The target is the cyclophilin TM1367-like domain-containing protein from a Candidatus Bathyarchaeota archaeon.

Target sequence: MAVSKIPVKIIVEGLEESEGVLARILSPRTVDAIVRLLPLEGRAGVWQGGVYFAVPLKMGAEKPRETVKMGDLAYWPLGSAFCIFFEDMRPHTPVNLIGQITGSIEVFRRVRSGMRIRVERRID

Starting nanobody, numbered sequentially along the chain: QVQLVESGGGLVQAGGSLRLSCAASGRTDSLFAMGWFRQAQGKEREFVATIFLTGGNTYYTNSVKGRFTISRDDATNTVYLQMNSLKPEDTAIYYCAAAESLGFGDPAPASNYAYWGQGTQVTVSS

The predicted pose of the binder on its target:
Amino acid sequence: MAVSKIPVKIIVEGLEESEGVLARILSPRTVDAIVRLLPLEGRAGVWQGGVYFAVPLKMGAEKPRETVKMGDLAYWPLGSAFCIFFEDMRPHTPVNLIGQITGSIEVFRRVRSGMRIRVERRID
Amino acid sequence: QVQLVESGGGLVQAGGSLRLSCAASGRTDSLFAMGWFRQAQGKEREFVATIFLTGGNTYYTNSVKGRFTISRDDATNTVYLQMNSLKPEDTAIYYCAAAESLGFGDPAPASNYAYWGQGTQVTVSS
């Protein structure tokens, strides 16, 4: 039986690491696909309210959300990207929620474009 | 750096078609999106269409949906804009643009694009 919540580390080049959890109940198909691809790594894009990086996953909408809250983790279908939100906002197109930050959110405000981000399963 | 070279502009009658091309060269592996903007005489530059290079998804301004199609040849880093059912109000200089980062924000603001071509004139006669 697949685990319903998957703890992850989120590592940004040159900054302190943070933590999160992926939750299947939010978007089961999207979360399963992402977990199969962990660890994920990419170069950061920065936008007002969030950080993202492209992932090798092409999926459509799943329980799409037009608004997000600070600390949300999401998959963005239009950009094929893993997203980390550090503010409440309305993304230009809907996202699939996949989890929440459980560690520092403030670290993501200091991410600059091009920094390497890695997401990997956390082992307890 | 990235260089963008447009081609395919010209004069066409209303109802006609044109295909614009934008060839990207240089450090193109860093690009996230490529798109088209246009600027008519006396007007501000406006967004037309964008293609996201990861995944191939497309996005269009409302006035061109159903008439224009943006596409990419991955092998040649060339982006195309197929323009059908052209109208006199489509007359403009068309610019290719590219972004290393575009995010989940609006692809319409020109300030989100770091690289620009020189432009190609499209004139649609009535």

All structures and binding effects here are computed estimates that experiments would have to confirm.

Q: The binder's CDR3 residue F104 lies against target W47, Y52, W76, F85 and M89, among others, while D106 touches target H92. What do F104G and D106N do together?

A: Predicted binding is essentially unchanged, so the starting design remains the reference, the best design so far. G104 keeps only a backbone hydrogen bond to target H92. N106 adds its own bond to that histidine, which may offset some lost packing.

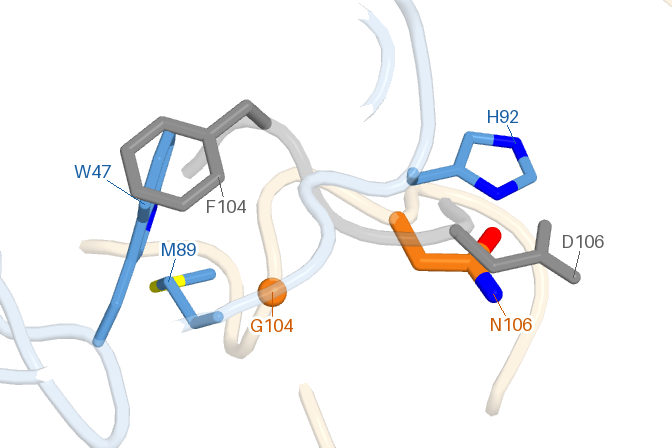
F104G and D106N near target W47, M89 and H92, with old side chains gray, new ones orange and target residues blue. Throughout, dashed lines are the polar contacts of just the one model drawn; the text goes by what most predictions agree on, which may be fewer bonds.

Q: Next to the extensively packed F104, binder G105 only grazes target W47 and H92. How does F104N with G105F fare?

A: It ranks higher and becomes the reference. N104 keeps the backbone bond to target H92, while F105 settles against target W47, W76, C83, F85, M89, P91 and V95 and makes a backbone hydrogen bond to T93. A ring may reach this hydrophobic patch more comfortably from position 105, though neither swap is tested alone.

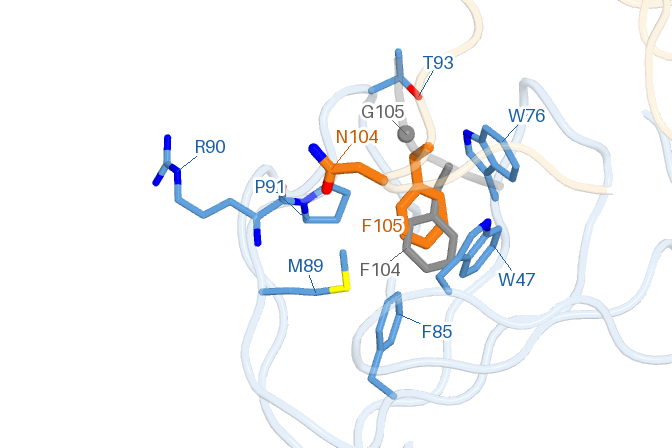
F104N and G105F beside target W47, W76, F85, M89 and T93.

Q: F32 in CDR1 contacts target Y52, W76 and G79. N57 in CDR2 hydrogen-bonds to target S80 and the backbone of P77 and L78. What follows from F32W with N57Y?

A: Predicted binding is greatly reduced, and the binder cannot be placed reliably. Bulkier rings may crowd these sites, and tyrosine is unlikely to reproduce the amide's bonds.

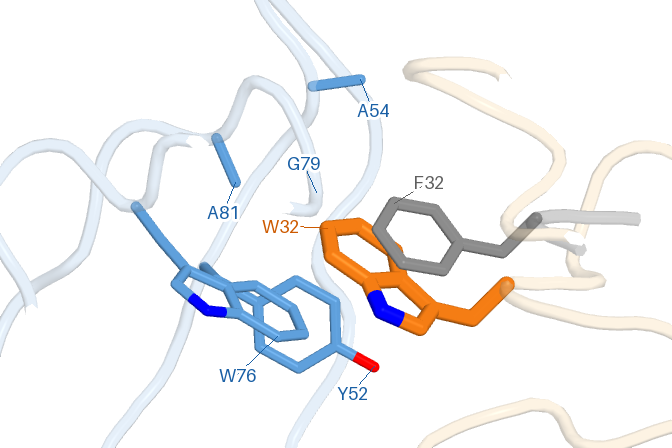
F32W with target Y52, W76 and G79.

Q: Binder N104 bonds to the backbone of target H92, and F105 covers the hydrophobic patch. What about N104L with F105G?

A: The pair is predicted to weaken binding. L104 retains the backbone bond, but G105 hardly reaches the target. Leucine apparently cannot replace the packing of the ring removed next door.

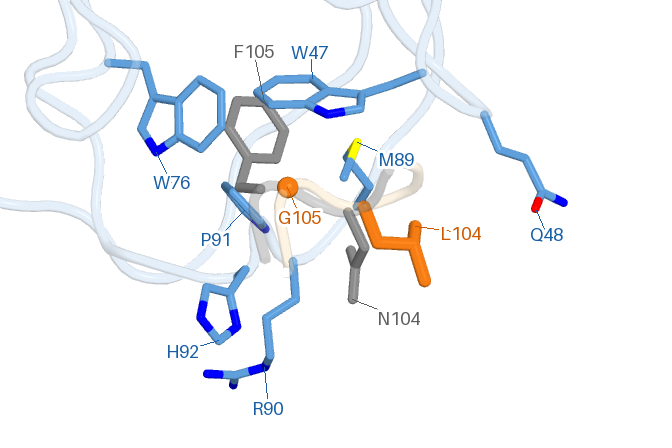
N104L and F105G near target W47, W76, M89 and H92.

Q: D106 in CDR3 rests against target H92. What is the effect of D106Q?

A: This swap ranks lower and yields no dependable model of the complex. The longer side chain may fit poorly, but there are no contacts to confirm that.

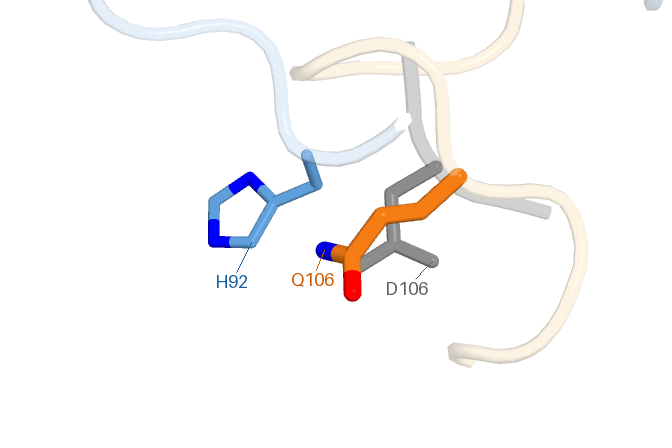
D106Q beside target H92.

Q: F52 in CDR2 presses against target W76, L78 and G79. How does F52L compare?

A: It is predicted to impair binding severely, leaving the binder's position uncertain. Leucine is also hydrophobic, so the size or flatness of the ring probably matters.

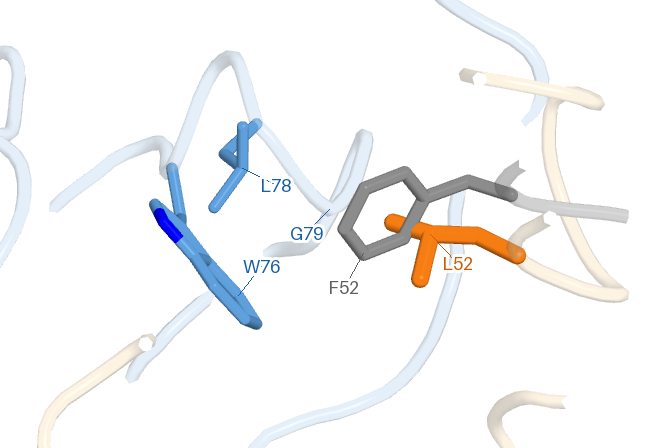
F52L with target W76, L78 and G79.

Q: G103 in CDR3 makes only glancing contact with target W47. What happens with G103K?

A: Predicted binding is reduced. Lysine adds no real contact of its own. Binder L102 and F105 gain contacts with target Y52, but F105 loses those with target M89 and T93, suggesting that the loop shifts unfavorably.

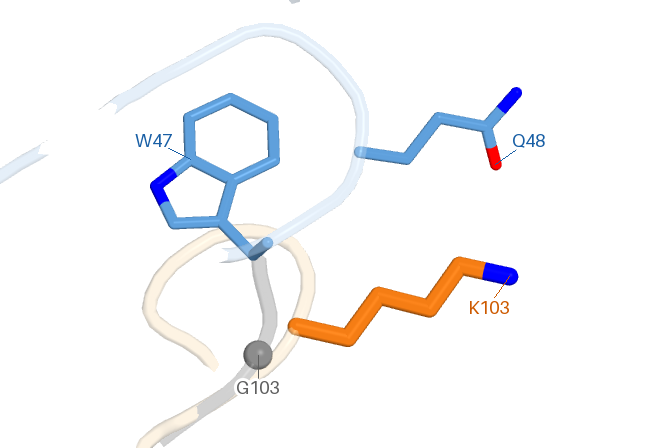
G103K near target W47 and Q48.

Q: Binder F32 meets target Y52, W76 and G79, and T54 in CDR2 sits against target A54. Where does F32M with T54F rank?

A: It ranks lower than the reference. M32 loses target G79, and the larger F54 still reaches only target A54. Methionine may cover the surface less well than a ring, although either swap could be responsible.

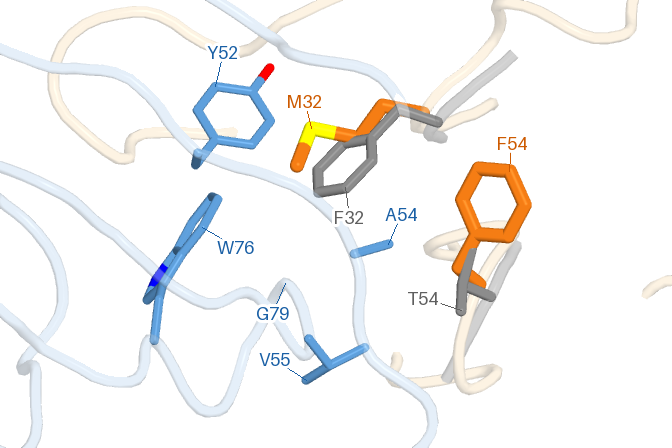
F32M and T54F with target Y52, A54, W76 and G79.

Q: G55 in CDR2 skims target K58 and S80. What does G55S do?

A: It is predicted to destabilize the complex. S55 hydrogen-bonds to the backbone of target L78 and touches target S80, while binder N57 loses its bond to S80. The new interaction may displace a more useful one.

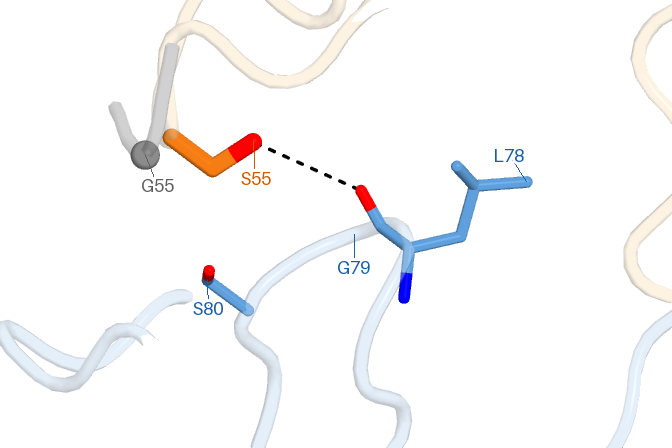
G55S beside target L78, G79 and S80.

Q: Binder G103 lies at the edge of target W47. How does a small polar side chain, G103S, fare?

A: The design ranks lower, with unchanged contacts that do not explain why. Glycine permits backbone angles that other residues resist, and the loop may need that freedom.

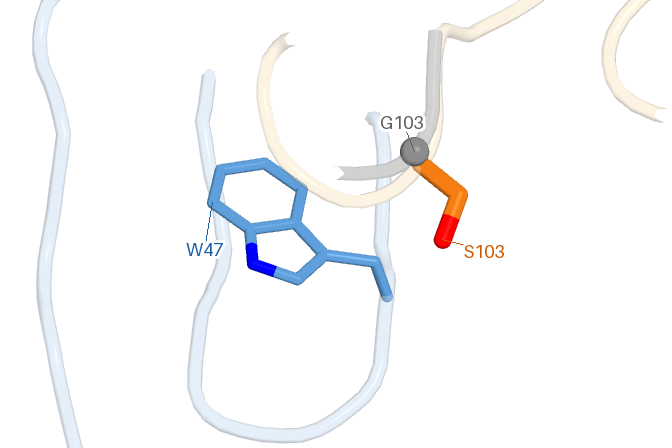
G103S next to target W47.

Q: In CDR3, the backbone of L102 hydrogen-bonds to target W47, and A110 has no lasting target contact. What comes of L102I with A110S?

A: Predicted binding is improved, and both swaps enter the reference. I102 makes backbone bonds to target W47 and Y52 and leans on W76, while binder F105 gains a bond between its backbone and that of target T93. Isoleucine's branching near the backbone may steady the loop. S110 makes no steady contact, but an indirect contribution remains possible.

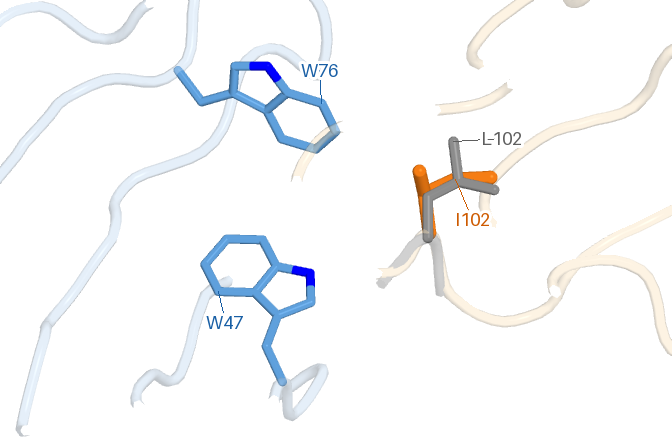
L102I with target W47 and W76.

Q: Binder G55 brushes target K58 and S80, and N104 shares a backbone bond with target H92. What if G55S is combined with N104E?

A: This step ranks far lower. S55 bonds to target K58 and L78, and E104 lies against target M89 and H92, but binder N57 again loses target S80. Since G55S alone cost less in an earlier reference, the added charge near a hydrophobic patch may contribute.

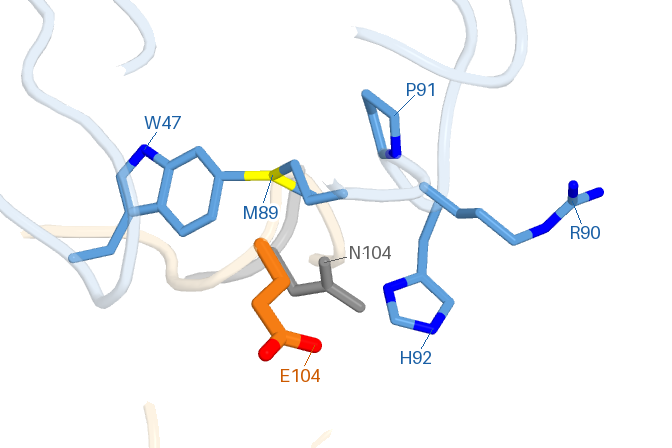
N104E near target W47, M89 and H92.

Q: Binder D106 still leans on target H92. What is the result of D106G?

A: The swap is predicted to strengthen binding greatly and is carried into the new reference. G106 scarcely meets H92, but binder Y59 now rests against it, N104 reaches target W47, and F32 reaches target A54. Some packing on target W76 and L78 is lost. Removing the charge or freeing the backbone plausibly lets the binder seat better.

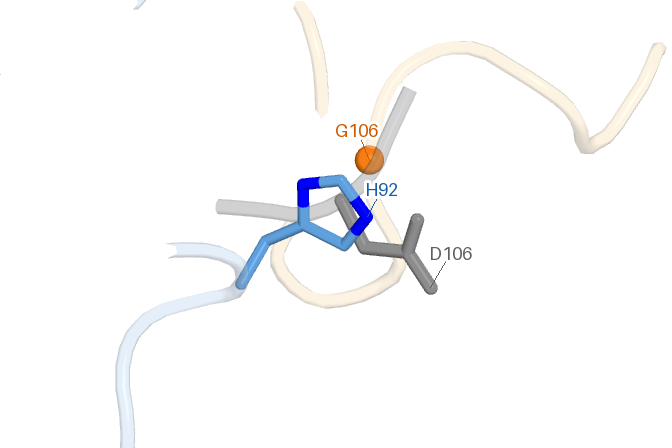
D106G beside target H92.

Q: Binder F32 now spans target Y52, A54, W76 and G79, while G106 just brushes target H92. How do F32I and G106R perform?

A: Together they are predicted to destabilize the complex sharply, and no trustworthy arrangement emerges. Losing the ring, adding a long charged chain at 106, or both could account for this.

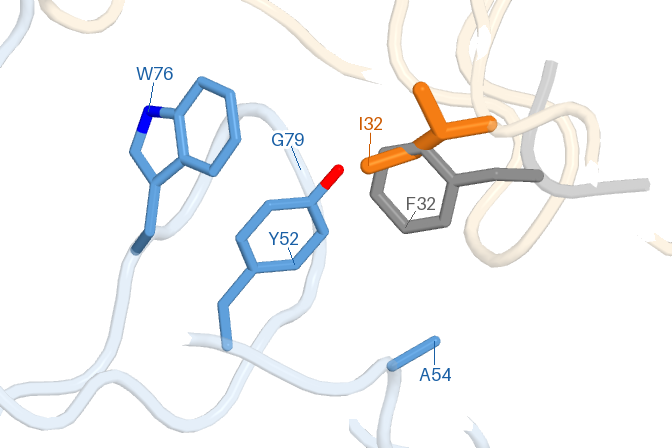
F32I with target Y52, A54, W76 and G79.

Q: Binder N57 hydrogen-bonds to target P77, L78 and S80, and P107 in CDR3 lightly touches target H92. What about N57A with P107Y?

A: Predicted binding is much reduced, with no reliable placement. Alanine cannot make the amide's bonds, and replacing proline may reshape CDR3. This step cannot separate the two effects.

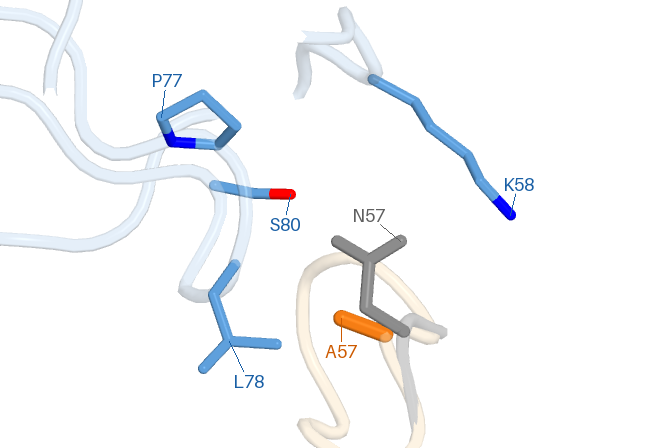
N57A overlaid on the reference pose, near target P77, L78 and S80.

Q: Binder G103 remains in marginal contact with target W47. What does an aromatic swap, G103Y, bring?

A: It ranks far lower. Y103 itself hardly engages W47. Binder T54 and I102 gain contacts, but F32 loses target A54, and both F32 and F52 lose target G79. As with lysine and serine, a side chain here may disturb the loop's preferred shape.

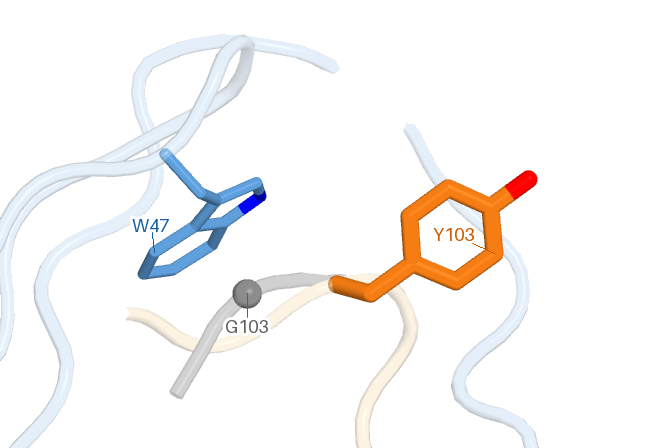
G103Y next to target W47.

Q: Binder N104 lies against target W47 and M89, and G106 sits at the fringe of target H92. How does N104P with G106H compare?

A: The pair is predicted to impair binding substantially. P104 keeps M89 but loses W47, and H106 contacts target H92 while binder Y59 loses it. Histidine may displace the tyrosine, and proline may constrain the loop too much.

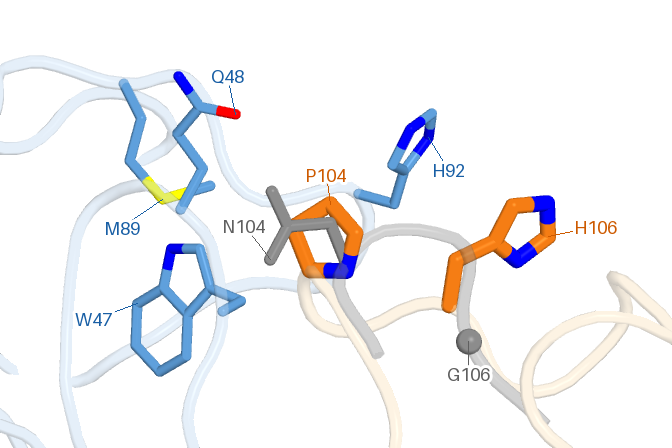
N104P and G106H near target W47, M89 and H92.

Q: In CDR2, T54 touches target A54, and T58 grazes target L78. What follows from T54N with T58P?

A: The design ranks far lower, and its pose is too uncertain to read contacts from. Proline could distort the backbone beside binder N57, or asparagine could suit the small nonpolar contact less well than threonine.

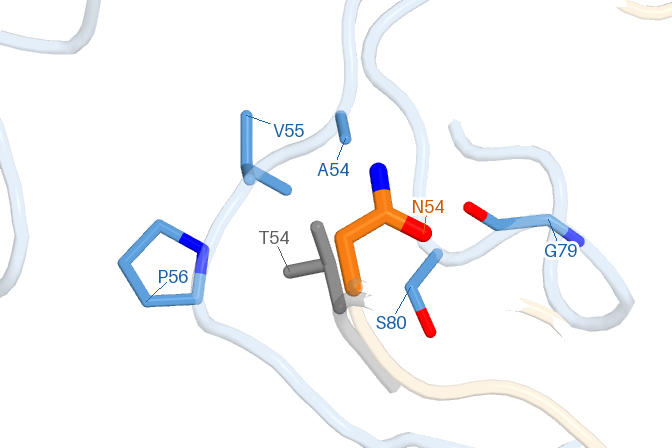
T54N overlaid on the reference pose, near target A54, G79 and S80.

The best design overall carries L102I, F104N, G105F, D106G and A110S. It ranks far higher than the start, and its interface is confidently predicted.

Final sequence: QVQLVESGGGLVQAGGSLRLSCAASGRTDSLFAMGWFRQAQGKEREFVATIFLTGGNTYYTNSVKGRFTISRDDATNTVYLQMNSLKPEDTAIYYCAAAESIGNFGPAPSSNYAYWGQGTQVTVSS

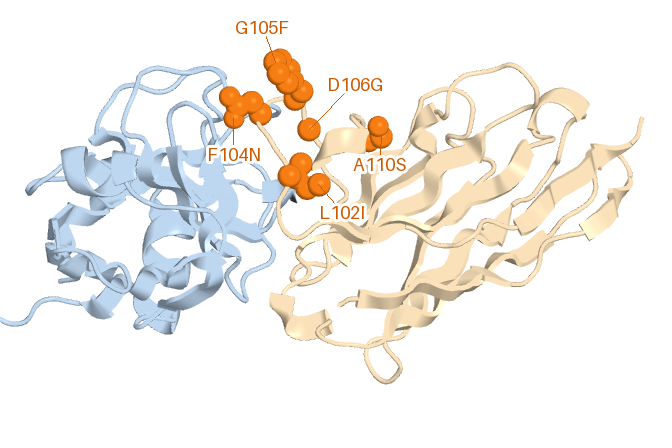
The final complex, with the target pale blue, the binder pale orange and side chains that differ from the start as orange spheres.

The predictions favor phenylalanine at binder position 32, against target Y52, A54, W76 and G79, and at 52, against target L78 and G79. They also favor keeping binder N57 for its hydrogen bonds to target P77, L78 and S80, with T54 on target A54 and Y59 on target H92. Of these, only F52 is tested by a lone swap.

In CDR3, the favored combination has I102 bonding through its backbone to target W47 and Y52, N104 against target W47 and M89, and phenylalanine at 105. That ring covers the hydrophobic patch when introduced, although it is not among the final model's steady contacts. Glycine is preferred at binder positions 55, 103 and 106, probably for room or backbone freedom. The predictions argue against adding side chains at those three sites, even ones that make new contacts, and against giving up the rings at 32 and 52 or the amide at 57.